User: The target is an integrase SAM-like N-terminal domain-containing protein from bacteria.

Target sequence: MNEQKQLSEVIDLWKIDKKQYVKKSSFSAYTLLIENHLLPNFGNKIAIEEADVQNFVFQKLETGLSHKTIKDILIVLKMILKFGAKNKWLQYTPFDIQFPTEREKHTIEVLTKSDQKK

Starting nanobody, numbered sequentially along the chain: QVQLVESGGGLVQAGGSLRLACIASGRTFSIDITAWFRQAPGKEREFVAAIYSIVDSTYYGESVKGRFTISRDNAKNTVYLQMNRLKPEDTAVYFCAASEEDTLEYDSPSKYKFWGQGTQVTVSS

Predicted structure:
């Protein structure tokens, strides 16, 4: 069995692998999302739980980041986690992440106010 | 392991609307991206729209932005393409495609393993 790795280590290996198969512009976009959002929040983690990802989403919505940008970040995170799991460096279970709707405003007030500022 | 069946194509006047449906069966839980591509005679297959399963993130080709809307109904394992303000240039065979691969390269046909048979959309002036 391969040794467990921190997300930052898995990202390094993922970048080497992914660079071979993607357009240069796509790779630059992935790198930006990783550096600005994934590494600061998850880089030192060897286990990433759904609750952590859900809290990350609420935090980013509060800062005014758009749903679209946050969804792109989650897509990249999923790619990295699936890559790490395939290579047995970490475990991955599919996430069921909630985004606020008009009906959910009263339940997630801070998140809703950040969402509306955009 | 995934089968895709398109429906909803047909003949429509310019300015009209159609709604295409892509019904998935089999191991549908493995699908990360569902997309629509189209191919007019003598042309390469063109990306139309894509939707991701994880967060329903949607993407559109430049020629259809603002006119087409992709959506998903998980209870029916169905992805829809609502096509409004149709133009003769939209005439093509429309294909539903699905990928088990997460990627932001949603507009590359090579990223999609499963394909439907296609449904003809004809827009007359």
């Amino acid at each position: 069995m391969n040794e467990q790795k921190q997300l930052s280590e898995v990202i390094d290996l993922w970048k080497i692998d992914k660079k071979q198969y993607v357009k240069k512009s796509s790779f630059s976009a992935y790198t930006l999302l990783i550096e600005n959002h994934l590494l600061p929040n998850f880089g030192n983690k060897i286990a990433i739980e759904e609750a952590d990802v859900q809290n990350f989403v609420f935090q980013k919505l509060e800062t005014g980041l758009s749903h679209k940008t946050i969804k792109d970040i989650l897509i990249v995170l999923k790619m990295i986690l699936k890559f790490g799991a395939k290579n047995k460096w970490l475990q991955y279970t599919p996430f069921d992440i909630q985004f606020p709707t008009e009906r959910e405003k009263h339940t997630i007030e801070v998140l809703t106010k950040s969402d509306q500022k955009k | 392991q995934v089968q895709l069946v398109e429906s909803g194509g047909g003949l429509v006047q310019a300015g009209g609307s159609l709604r295409l449906a892509c019904i998935a069966s089999g191991r549908t839980f493995s699908i990360d991206i569902t997309a629509w591509f189209r191919q007019a005679p003598g042309k390469e297959r063109e990306f139309v729209a894509a939707i991701y399963s994880i967060v329903d993130s949607t993407y559109y080709g430049e020629s259809v932005k603002g006119r087409f809307t992709i959506s998903r109904d998980n209870a029916k394992n169905t992805v829809y393409l609502q096509m409004n303000r149709l133009k003769p240039e939209d005439t093509a065979v429309y294909f539903c495609a699905a990928s088990e691969e997460d990627t932001l390269e949603y507009d590359s046909p090579s990223k999609y393993k499963f394909w439907g048979q296609g449904t003809q959309v004809t827009v007359s002036s």

Model: All the structures and binding outcomes here are computed predictions, and none is a measurement.

User: Is a design with L to I at position 104 predicted to outperform the starting nanobody?

Model: No, it underperforms, so the start remains the reference. In CDR3, the binder's L104 rests against the target's Y30 and I75, and its backbone hydrogen-bonds to Y30. With isoleucine, the complex cannot be modelled reliably. Branching nearer the backbone may fit this spot poorly.

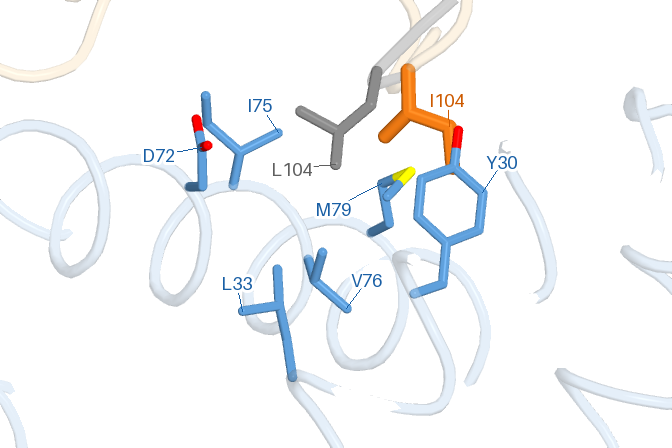
L to I at position 104, overlaid on the reference pose near Y30, I75 and V76, with the old side chain gray, the new one orange and target residues blue. These views use one predicted model apiece and draw its polar contacts as dashes; the discussion ignores those that don't recur across predictions.

User: Would you expect E to W at position 105 to loosen the binder's hold?

Model: Yes, the predicted hold loosens. The binder's E105 hydrogen-bonds to the backbone of the target's K23 and lies against S26. Tryptophan leaves no dependable pose, perhaps because a bulky ring cannot replace a carboxylate at this polar site.

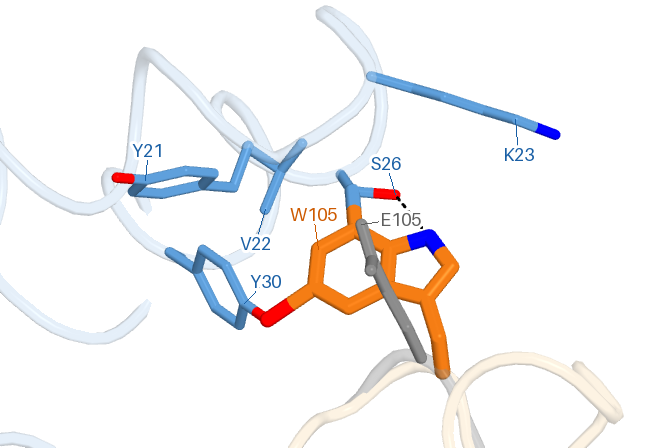
E to W at position 105, near the target's K23 and S26.

User: Is D to T at position 107 predicted to be harmful or helpful?

Model: Neither, apparently. This CDR3 position makes no consistent contact with the target as either residue, so removing the charge seems to cost little.

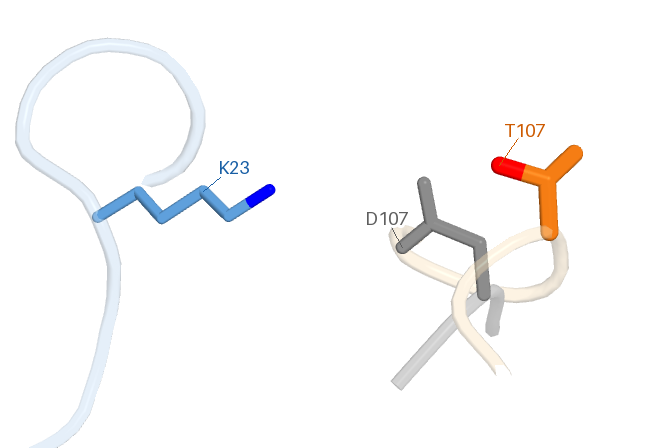
D to T at position 107, with the target's K23.

User: Is the design with T to S at position 103 expected to bind worse?

Model: No, about equally. The binder's T103 hydrogen-bonds to the target's Y30, whereas serine only grazes Y30 and M79. That bond appears dispensable.

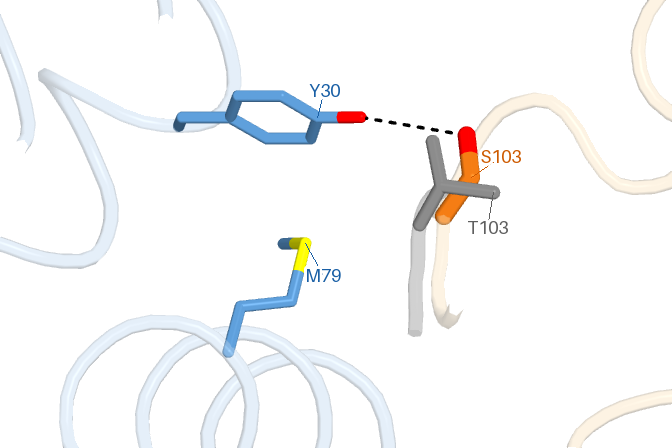
T to S at position 103, beside the target's Y30 and M79.

User: Does D to G at position 32 beat the reference in predicted binding?

Model: No, it falls short. The binder's D32, in CDR1, forms salt bridges with the target's K78 and K82. With glycine, the binder's placement becomes uncertain. Losing the charge that matches those lysines is a likely cause, though extra backbone flexibility could contribute.

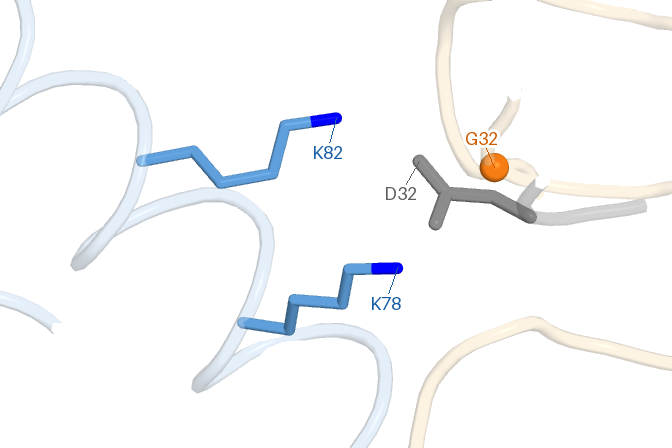
D to G at position 32, with the target's K78 and K82.

User: Would you expect E to D at position 105 to weaken the hold?

Model: No, the modelled hold is about the same. The shorter acid keeps the hydrogen bond to the target's K23 backbone, rests against K23 and hydrogen-bonds to S26. Elsewhere, the binder's D107 gains a salt bridge to K23, while its D102 loses one to K82 and its L104 leaves I75. These shifts may offset each other. The reference keeps E105.

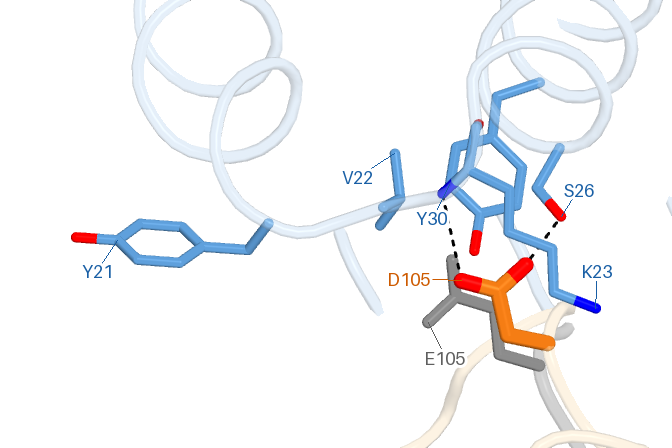
E to D at position 105, near the target's V22, K23 and S26.

User: Does D to N at position 102 help or harm in the predictions?

Model: It harms, apparently. The binder's D102 lies against the target's K78 and M79 and forms salt bridges with K78 and K82. Asparagine yields no trustworthy pose. Since it has nearly the same shape, the negative charge is probably what matters.

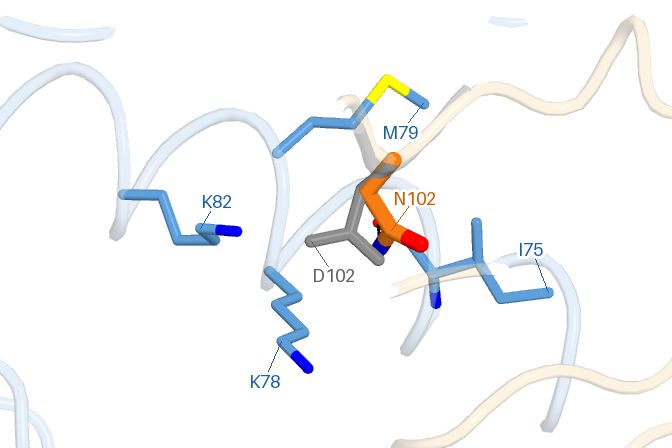
D to N at position 102, with the target's K78, M79 and K82.

User: Is the design with D to Q at position 56 predicted to bind less well?

Model: No, about as well. In CDR2, the binder's D56 only brushes the target's K71, and glutamine finds no lasting partner. There seems to be little to lose here.

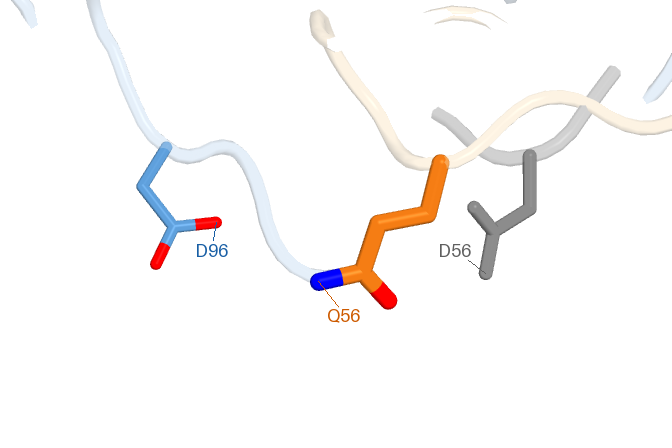
D to Q at position 56, with the target's D96.

User: Should T to Q at position 58 outperform the reference at binding?

Model: No, they are predicted to perform alike. Neither side chain at this CDR2 position engages the target consistently. The starting nanobody is still the reference.

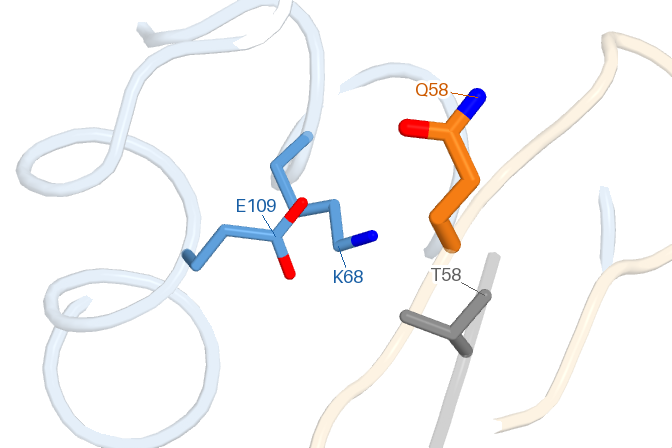
T to Q at position 58, with the target's K68 and E109.

User: Would you expect E to D at position 100 to loosen the hold?

Model: No, the predicted hold tightens, and this design becomes the reference. The backbone of the binder's E100, in CDR3, hydrogen-bonds to the target's K82, while aspartate hardly reaches that lysine. The binder's D102 also loses its salt bridge to K82. These contact changes do not explain the gain.

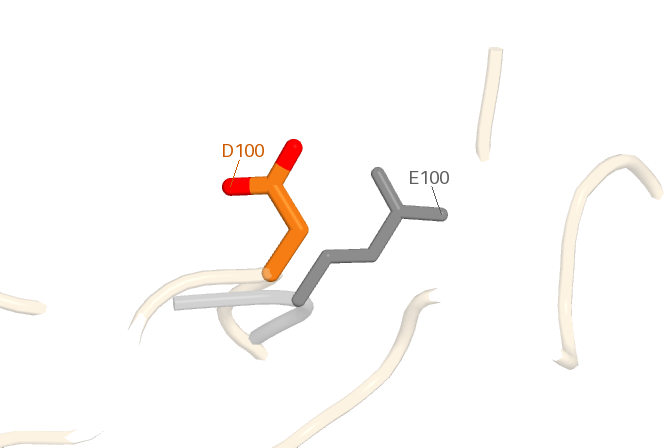
E to D at position 100, with no target residue close enough to be drawn.

User: Is S to A at position 57 harmful or helpful to computed binding?

Model: Helpful, apparently, and it joins D100 in the reference. Both serine and alanine sit against the target's K71, but the binder's I54 now also meets the target's L74. Dropping the hydroxyl may let CDR2 settle more snugly along the lysine's hydrocarbon stem.

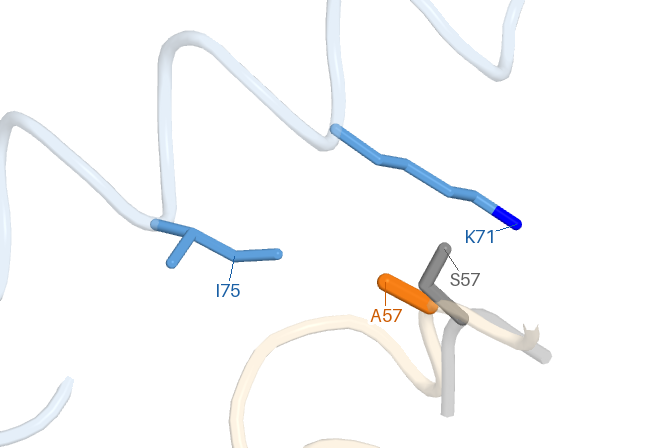
S to A at position 57, beside the target's K71 and I75.

User: Is the design with V to G at position 55 going to bind worse?

Model: No, about equally by prediction. The binder's V55 nestles among the target's K71, L74, I97 and F99. Glycine gives up that packing but makes a backbone hydrogen bond to K71, and the binder's E105 picks up contact with V22. These may compensate. The reference keeps valine.

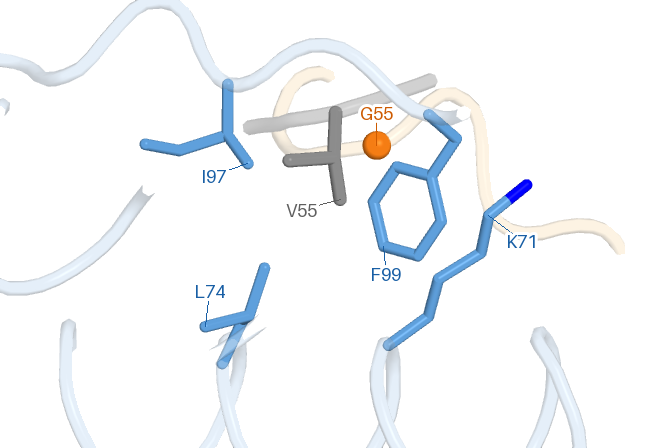
V to G at position 55, with the target's K71, L74, I97 and F99.

User: Is Y to H at position 59 predicted to outdo the reference?

Model: No, they perform alike, and tyrosine stays. The binder's Y59, in CDR2, leans on the target's K68 and hydrogen-bonds to D72. Histidine hydrogen-bonds to both, so a smaller polar ring seems able to do the same job.

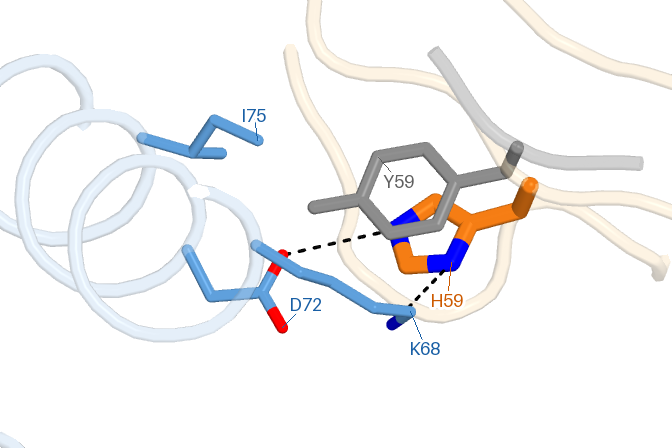
Y to H at position 59, near the target's K68 and D72.

User: Would you expect A to E at position 57 to slacken the binder's grip?

Model: Yes, the modelled grip loosens. Glutamate keeps alanine's contact with the target's K71 and adds salt bridges to K68 and K71, but it also comes close to the target's negatively charged D72. The binder's V55 loses contact with I97 as well. Repulsion and extra bulk plausibly outweigh the new salt bridges.

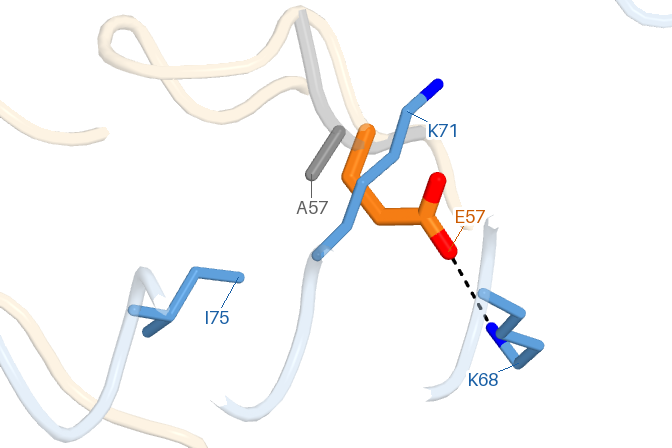
A to E at position 57, with the target's K68, K71 and I75.

User: With D100 and A57 in place, is L to I at position 104 harmful or helpful?

Model: Harmful again, the prediction suggests. Here the binder's L104 touches the target's Y30, I75 and V76, with a backbone hydrogen bond to Y30. Isoleucine retains only the packing against Y30. This supports the idea that the patch needs leucine's shape, and that hydrophobicity alone is not enough.

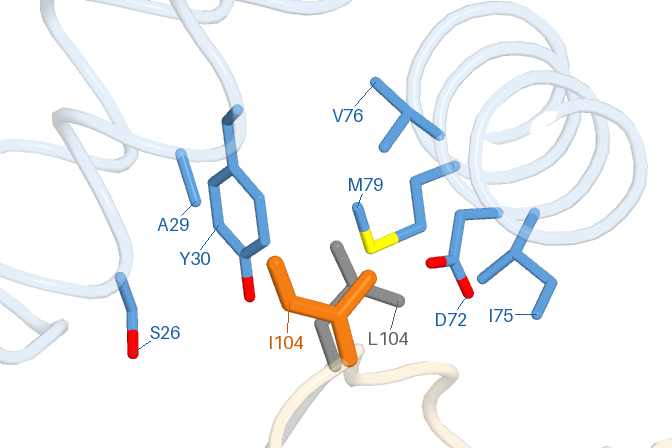
L to I at position 104, among the target's Y30, I75 and V76.

User: Is the design with Y to R at position 106 expected to bind worse?

Model: No, it is predicted to bind far better, and it becomes the reference. The binder's Y106, in CDR3, has no persistent contact with the target, whereas arginine forms a salt bridge with the target's D72. Its long, positive side chain likely turns an idle position into an anchor.

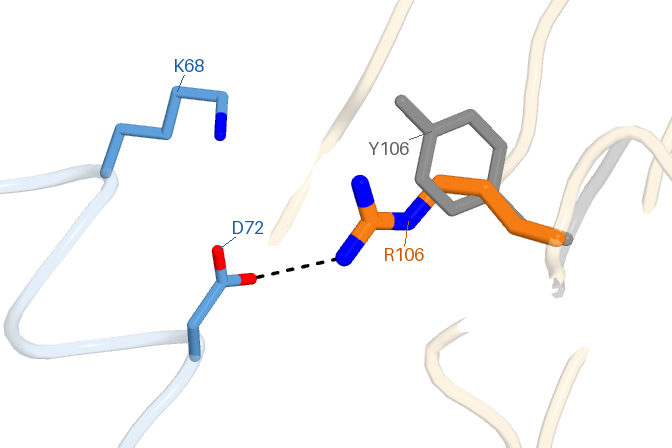
Y to R at position 106, with the target's K68 and D72.

User: Does Y to L at position 59 outperform that reference in the predictions?

Model: No, it underperforms. The binder's Y59 lies against the target's D72 and hydrogen-bonds to it. Leucine only skims K68, and the binder's I54 loses contact with I75. Since histidine is tolerated and leucine is not, this position probably needs a hydrogen-bond donor for D72.

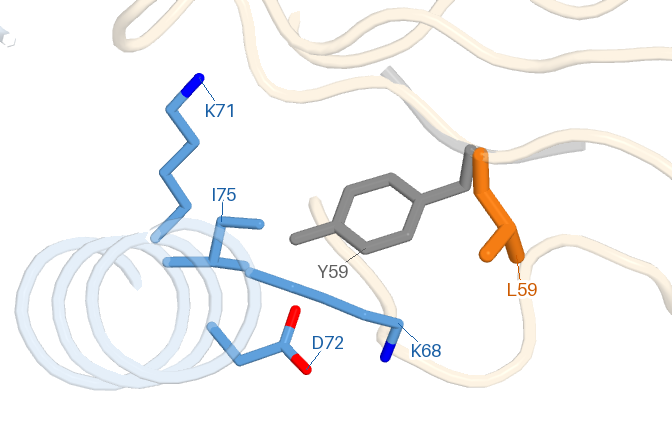
Y to L at position 59, near the target's K68, K71 and D72.

User: Which design comes out best overall?

Model: The one with three mutations: S to A at position 57, E to D at position 100 and Y to R at position 106. It is predicted to bind far better than the start, with a confidently modelled interface.

Its sequence is: QVQLVESGGGLVQAGGSLRLACIASGRTFSIDITAWFRQAPGKEREFVAAIYSIVDATYYGESVKGRFTISRDNAKNTVYLQMNRLKPEDTAVYFCAASDEDTLERDSPSKYKFWGQGTQVTVSS

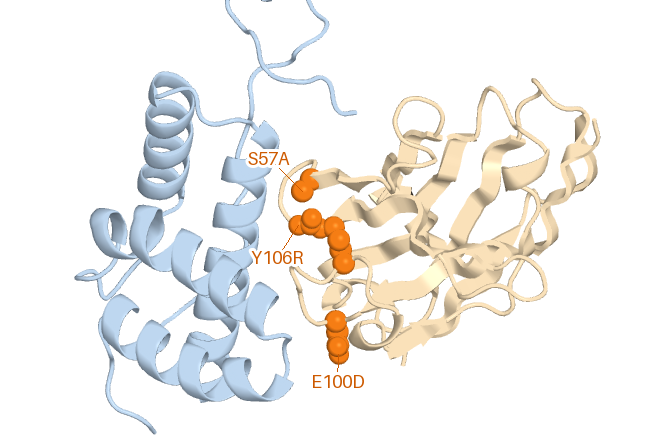
The whole final complex, with the target pale blue, the binder pale orange and side chains that differ from the start as orange spheres.

User: What does this target want from a binder?

Model: The predictions favor charges matched to particular sites. The binder's D32 and D102 both pair with the target's K78, and D32 also reaches K82. The target's D72 is well served by arginine at binder position 106 and a polar ring, tyrosine or histidine, at 59.

For packing, they favor leucine at binder position 104, against the target's Y30, I75 and V76, and a small alanine at 57, against K71. The binder's Y52 and I54 also cover I75, though neither is tested by mutation. At 105, either acid suits the target's K23 backbone and S26. Binder positions 55, 56, 58, 103 and 107 tolerate the substitutions tried, and aspartate is preferred at 100 for reasons the contacts leave open.

The changes to avoid, going by the predictions, are removing the charge at binder position 32 or 102, isoleucine at 104, tryptophan at 105, leucine at 59, and glutamate at 57, where reaching the target's lysines also brings a negative charge close to D72.